Substitutions in a minibinder against a DUF6879 domain-containing protein

The binder covered a mixed surface on its target, a DUF6879 domain-containing protein from Actinomycetota: a helix face of mostly small, nonpolar residues flanked by glutamates, with an arginine, a lysine and a phenylalanine on neighbouring loops and strands. All structures and effects on binding came from a prediction model's assessment of the interface, and none was measured.

Target sequence: MELISAETRDELFDTFEFEALHLELRDHYATGGGEADKFAAWKAGKPWDEAEYREWMRPWCDKLRAATSSGRVYRDAKLVSEPLSDYHRWGYPLAGMLFEAGQQVRFVPRRLVSTIALPGNDCWVFDRKTVVFNVFNGADDVVERQRYTEPEVVGFCLAAFEAVWELGIPQPEYKPG

Starting binder, 71 residues: SERERIIAEKRAEIEDLMDQMRATDDPAERKALQRELMEVAQELVKYLSPAEAIALMTSYARFLQEMDAAR

Structure prediction before any mutation:
């Protein structure tokens, strides 16, 4: 296990060749900056403004389109409790924009995964050989990133991801209550 | 059974792809073979028990590590 910086983790997004898998386990994540402002306004009753959010997301969506058109794959499995938290309800149409850009996004109701052995923290798996865990504090902020290349750790995370993925519902088919 | 036949065929296909990856010196061919291997493994895991799926993915990760070290 190796502790890595956010910058070192971000280099993996630029250098992976085949596939980046993301297993998201939480109902809540801390928000900051402009994201925090948008989420707070939405919670206060401001309608979800598609044009505003499309422009805000455009740089990332453009990167996703470029990556997926070149044959690289992004798959994201979002474990959710139902009814959805405010965070996931707010994020549902954003996930739709990522899906339109070519990211494979599935929502996985937590009630379906009671018997699946999961890693203890959210993780990315790059090219089926590198795992990066995000470790959160009690305020939902990421405070540590752990890189693993040991085959037993990678294999466990891959198997967990695929088991969860198989039960997942593609974002356009998932209907928030 | 048909499930057992499918599993055996996909395991054989995985071994053949790994052998082809070990044999080639062409980086472009190796990349194409690895993509095919990933697809077959992703399909095979759908037919496996949880323990079998972990074993498959662990052996896959170990194979990739061996390929990196061999360079």
């Amino acid at each position: 296990m190796e502790l890595i910086s956010a910058e070192t983790r971000d280099e993996l997004f630029d250098t992976f060749e085949f596939e980046a898998l993301h297993l998201e386990l939480r109902d809540h994540y801390a928000t900051g900056g402009g994201e925090a402002d948008k989420f707070a306004a939405w919670k206060a009753g401001k309608p979800w403004d598609e044009a505003e959010y499309r422009e805000w997301m455009r740089p990332w969506c453009d990167k996703l389109r470029a990556a997926t058109s070149s044959g690289r794959v992004y798959r994201d499995a979002k474990l959710v409790s139902e009814p959805l938290s405010d965070y996931h309800r707010w994020g549902y149409p954003l996930a739709g924009m990522l899906f339109e850009a070519g990211q494979q996004v599935r929502f996985v109701p937590r009630r379906l995964v009671s018997t699946i052995a999961l890693p203890g923290n959210d993780c990315w798996v790059f090219d089926r050989k590198t795992v990066v865990f995000n470790v959160f504090n009690g305020a939902d902020d990421v405070v540590e990133r752990q890189r693993y290349t040991e085959p037993e750790v990678v294999g466990f995370c891959l198997a967990a991801f695929e088991a969860v993925w198989e039960l997942g519902i593609p974002q356009p088919e998932y209907k928030p209550g | 059974s048909e499930r057992e036949r499918i599993i055996a065929e996909k395991r054989a296909e995985i071994e053949d792809l790994m052998d082809q990856m070990r044999a080639t010196d062409d980086p472009a061919e190796r990349k194409a073979l690895q993509r095919e291997l990933m697809e077959v493994a992703q399909e095979l895991v759908k037919y496996l028990s949880p323990a079998e799926a972990i074993a498959l993915m662990t052996s896959y990760a170990r194979f990739l590590q061996e390929m990196d070290a061999a360079r």

Each mutant was made from the working design, meaning the best so far, and compared with it. All substitutions were in the binder, which met the target through its second and third helices.

1. The predicted consequence of M38W+T58L was a large loss in complex formation. Met38, on helix 2, had rested against the target's Phe18 and Glu19, and Thr58, on helix 3, against its Pro151 and Glu152. The mutant could not be placed reliably, so neither substitution could be singled out, though both added bulk.

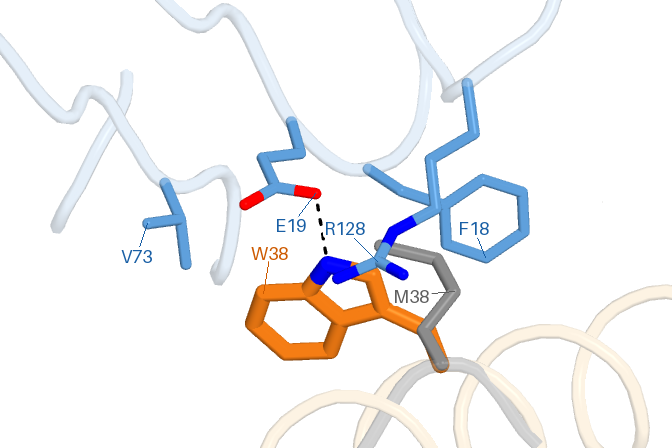
M38W near target Phe18, Glu19 and Arg128, with the old side chain in gray, the new one in orange and target residues in blue. Dashes in these pictures mark polar contacts in a single prediction; only those that persist from model to model count as bonds in the text.

2. With Y60R, the complex was predicted to form far less readily. Tyr60, on helix 3, had lain against target Arg128, and the mutant had no dependable binding arrangement. Repulsion between the two arginines was a plausible cause.

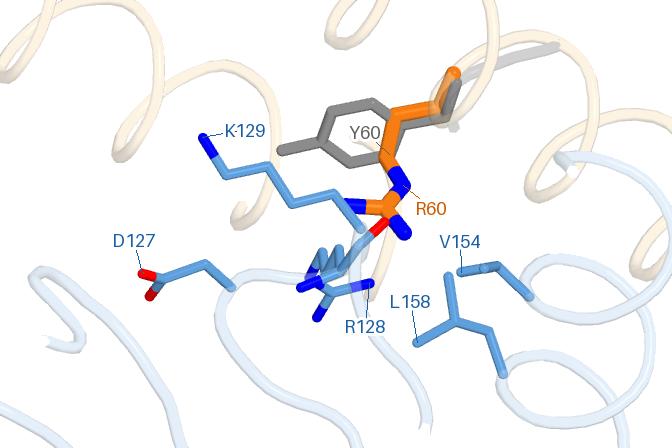
Y60R laid onto the earlier design's pose, near target Asp127, Arg128 and Lys129.

3. Under L64Y, the modelled interaction was strongly disfavoured. Leu64, on helix 3, had touched target Arg128 and Lys129, whose long aliphatic stems can support nonpolar contact. No trustworthy complex emerged, but an aromatic ring may have been too large for this spot.

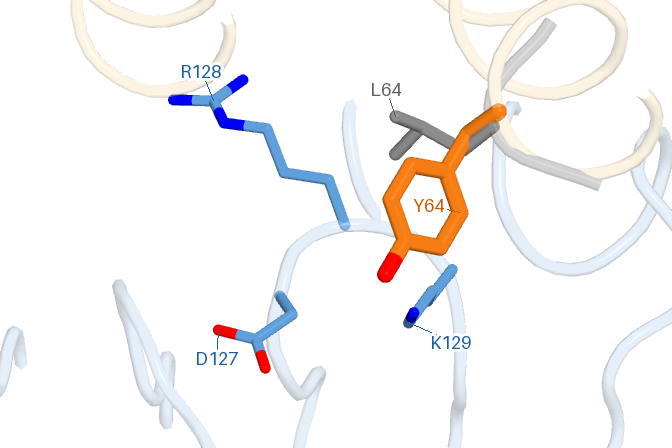
L64Y superimposed on the earlier pose, beside target Asp127, Arg128 and Lys129.

4. Set against the working design, Q34Y+I54F was a weaker predicted binder. On helix 2, Tyr34 kept the glutamine's contact with target Phe18 and added a hydrogen bond to the target backbone at Asp127. On helix 3, Phe54 traded target Ala159 for Glu152, Gly155 and Phe156. Although binder Gln65 also gained a hydrogen bond, Arg35 and Met38 lost target Phe18, and Val45 lost target Glu162. The larger rings may have shifted helix 2 off its footing.

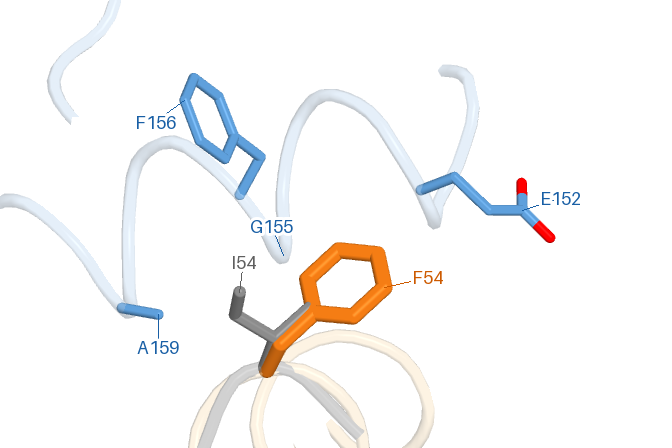
I54F with target Glu152, Gly155, Phe156 and Ala159.

5. D68S sharply weakened predicted affinity. Asp68, near the end of helix 3, had formed a salt bridge with target Lys129, which a neutral serine cannot replace. The mutant had no convincing placement, suggesting that this charge pair helped anchor the helix.

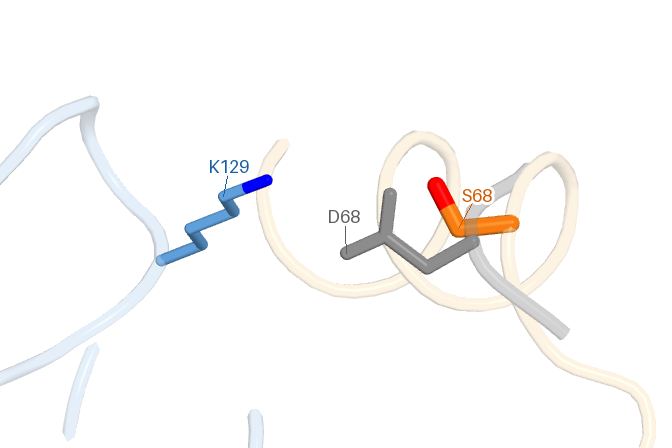
D68S laid onto the earlier pose, next to target Lys129.

6. Due to A41E+A53L, the modelled interaction was reinforced, and this became the working design. Ala41, on helix 2, had made no lasting contact, whereas Glu41 formed a salt bridge with target Arg128. On helix 3, Ala53 had only grazed target Ala159, while Leu53 settled against both Ala159 and Ala163. Binder Lys46 lost target Glu166. The new charge pair was an attractive explanation, but neither substitution was tested alone.

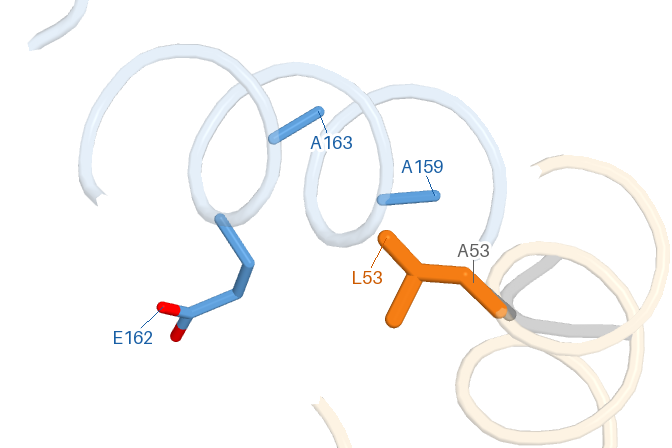
A53L with target Ala159, Glu162 and Ala163.

7. S49T made essentially no difference to predicted complex formation and was not kept. Position 49 sat in a binder loop, where neither serine nor threonine engaged the target consistently.

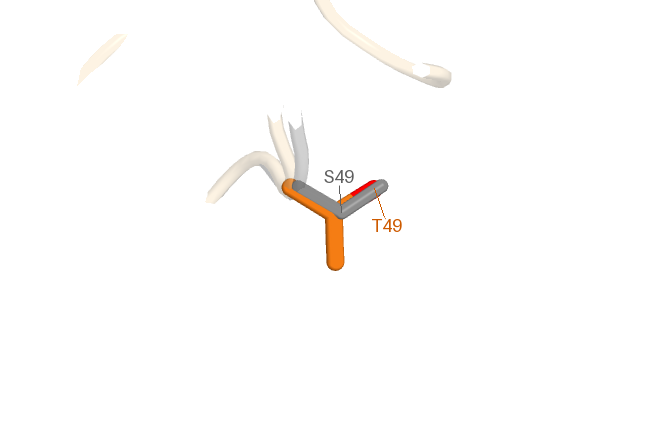
S49T, with no target residue close enough to be drawn.

8. Upon P50Q, the complex was expected to form more readily, and the substitution was carried forward. Pro50, at the start of helix 3, had lacked a stable partner. Gln50 reached the target loop at Ile116 and Ala117 and hydrogen-bonded to the Ala117 backbone. This foothold apparently outweighed two lost contacts, those of Leu53 with target Ala163 and Met57 with target Ala159.

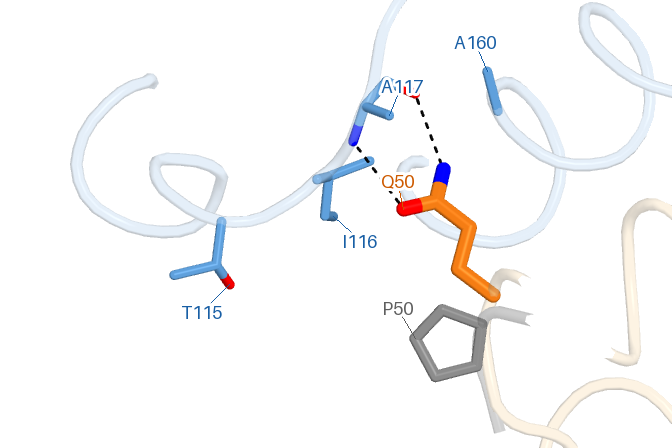
P50Q with target Thr115, Ile116 and Ala117.

9. Under S49T, now tried beside Gln50, the computed interaction was practically unaffected. Neither side chain held on to the target, so the extra methyl group seemed to have nothing to contribute, and Ser49 stayed.

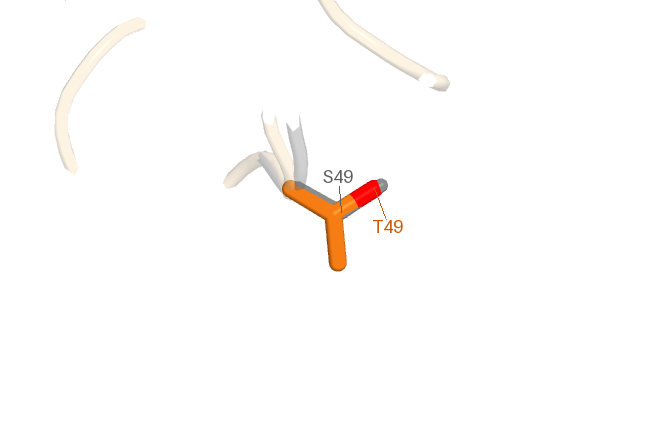
S49T, with no target residue within drawing range.

10. A61F+D68S was a far weaker predicted binder than the working design. Ala61, on helix 3, had fitted against target Pro151 and Val154; Phe61 kept the proline but exchanged the valine for target Lys129 and Thr149. Ser68 gave up the salt bridge to Lys129. Binder Val45, Gln50 and Thr58 each lost a contact, despite gains at Met38 and Ile54. Since D68S alone had been very damaging, the phenylalanine's share was unclear.

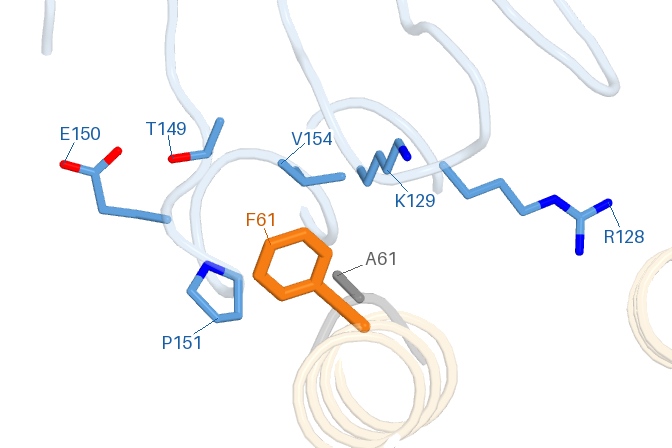
A61F with target Lys129, Thr149, Pro151 and Val154.

11. L53W lowered the expected affinity. Trp53 retained the leucine's contact with target Ala159 and added Glu162, but binder Gln50 lost target Ile116. The indole may have been awkwardly large, although the contacts alone did not explain the decline.

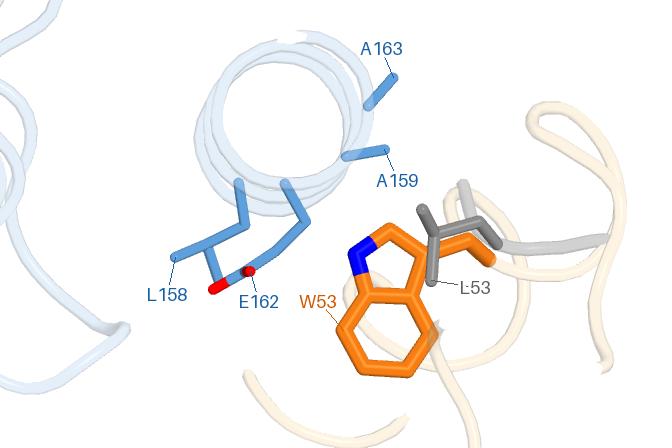
L53W with target Ala159, Glu162 and Ala163.

12. I54T+L64W undermined the modelled interaction. Ile54 had rested on target Phe156 and Ala159, while the smaller, more polar threonine merely brushed them and Gly155. Trp64 kept target Lys129 but lost Arg128, and Gln50 lost target Ile116. Poorer nonpolar packing at 54, excess bulk at 64, or both could have been responsible.

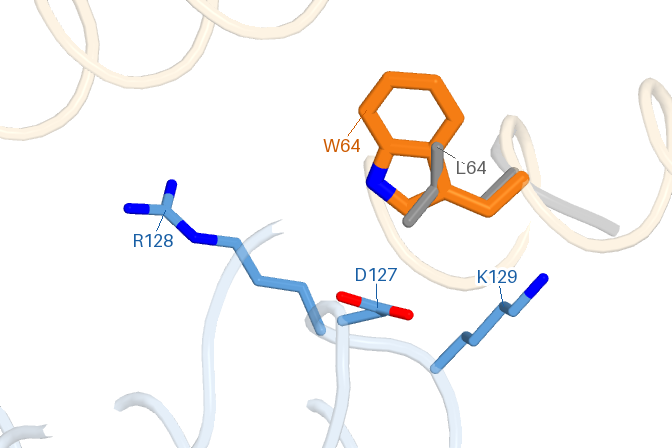
L64W with target Asp127, Arg128 and Lys129.

13. R62A had no appreciable consequence for predicted binding and was not adopted. Alanine at this helix 3 position preserved contact with target Pro151 but lost the arginine's salt bridge to target Glu152. That charge pair apparently mattered much less than the one made by binder Asp68.

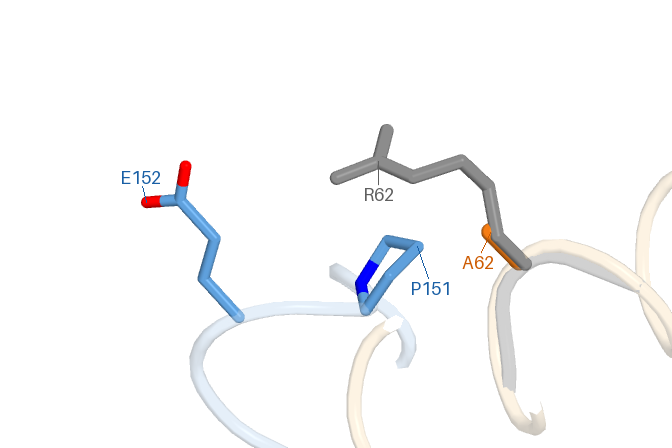
R62A with target Pro151 and Glu152.

14. With L64A, the complex was predicted to form about as readily, and Leu64 was retained. Ala64 still touched target Lys129 but no longer Arg128, which gained a hydrogen bond with the backbone of binder Met38. Gln50 again lost target Ile116, suggesting that this contact was dispensable. Position 64 seemed to tolerate shrinking better than enlargement.

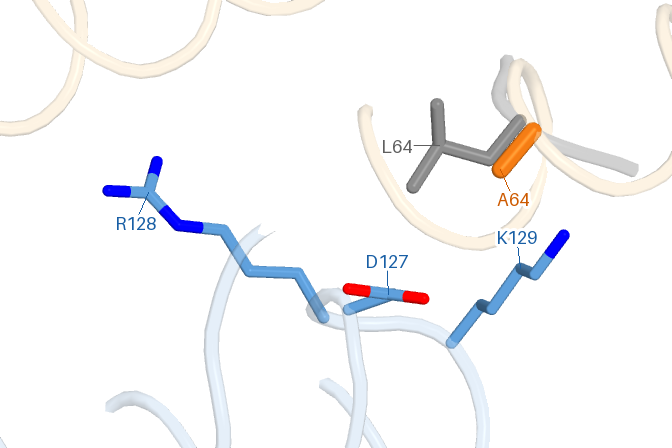
L64A with target Asp127, Arg128 and Lys129.

15. Under Q50A, the computed interaction was disfavoured. Alanine lost the glutamine's contacts with target Ile116 and Ala117, including the backbone hydrogen bond, although binder Met57 regained target Ala159. This suggested that P50Q had helped through the reach and amide group of glutamine, beyond simply removing a proline.

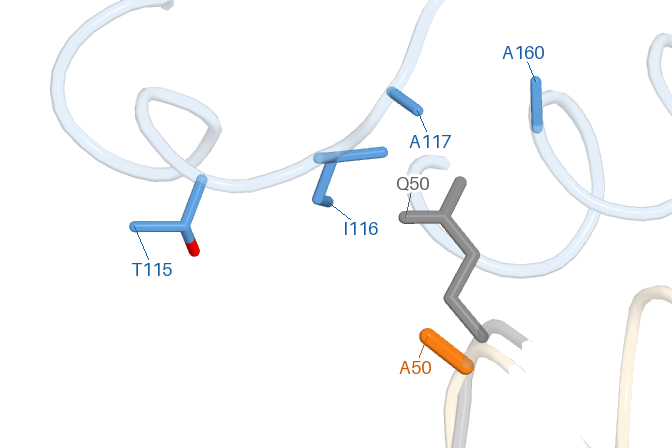
Q50A with target Thr115, Ile116 and Ala117.

16. Set against the working design, L53A+Y60V was a stronger predicted binder and replaced it. Position 53, an alanine again, now only skimmed target Ala159, and Val60 gave up the tyrosine's contact with target Arg128. Binder Lys46 recovered target Glu166, and Met57 gained target Ala159 and Glu162, while binder Val45, Gln50 and Leu64 each lost a contact. Smaller side chains may have let the helices seat better, but the two effects were not separated.

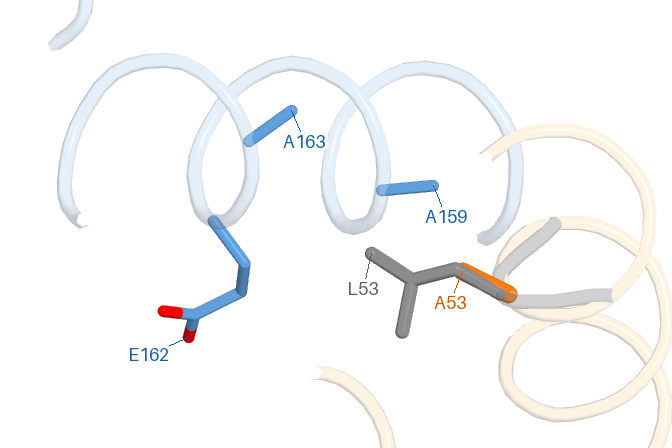
L53A with target Ala159, Glu162 and Ala163.

17. M57H+A61W greatly weakened predicted affinity. Met57, on helix 3, had spanned target Gly155, Leu158, Ala159 and Glu162, whereas the stiffer, more polar histidine reached only Leu158 and Ala159. Trp61 kept target Pro151 and Val154 and added a hydrogen bond to the target backbone at Thr149. However, binder Ile54 shifted from target Ala159 to Gly155, and binder Thr58 and Arg62 each lost a contact. Reduced coverage at 57 and crowding at 61 were both plausible causes.

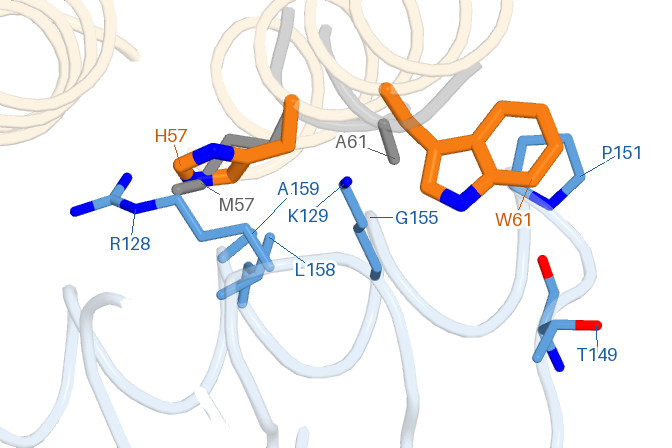
M57H+A61W with target Thr149, Pro151, Gly155, Leu158 and Ala159.

The best design overall was mutant 16, which differed from the start by A41E+P50Q+Y60V. It was predicted to bind far better than the start, with a confidently modelled interface.

Final sequence: SERERIIAEKRAEIEDLMDQMRATDDPAERKALQRELMEVEQELVKYLSQAEAIALMTSVARFLQEMDAAR

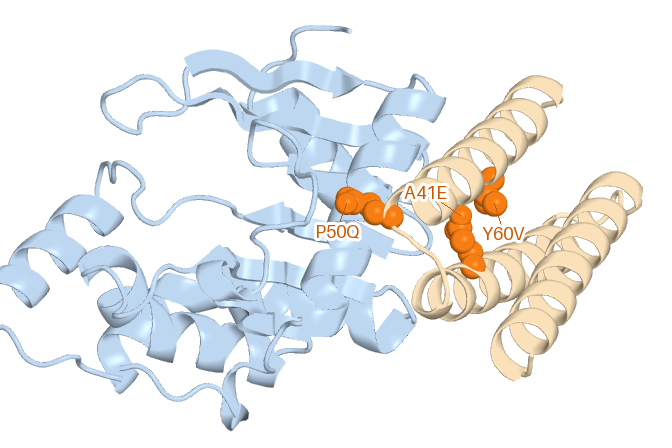
The whole final complex, with the target in pale blue, the binder in pale orange and the side chains that differ from the start as orange spheres.

Against this target, the predictions favoured modest nonpolar side chains along the target helix: binder Ile54 on Phe156 and Ala159, a flexible Met57 across the middle, and a small Ala61 against Pro151 and Val154. On helix 2, binder Lys31, Gln34, Arg35 and Met38 gathered around target Phe18. Around this core, the best-supported polar choices were an aspartate at 68 for target Lys129 and a glutamine at 50 for the target backbone at Ala117. The final model also paired binder Glu41 with target Arg128, Lys46 with target Glu166, and Gln65 with the target backbone at Lys129 and Thr149, though none of these was tested alone.

The predictions argued against arginine at binder position 60, where valine was accommodated, and against losing the charge at 68 or the amide at 50. They also disfavoured large aromatics at 53 and 64, and possibly at 38, 54 and 61, where these appeared only alongside other substitutions.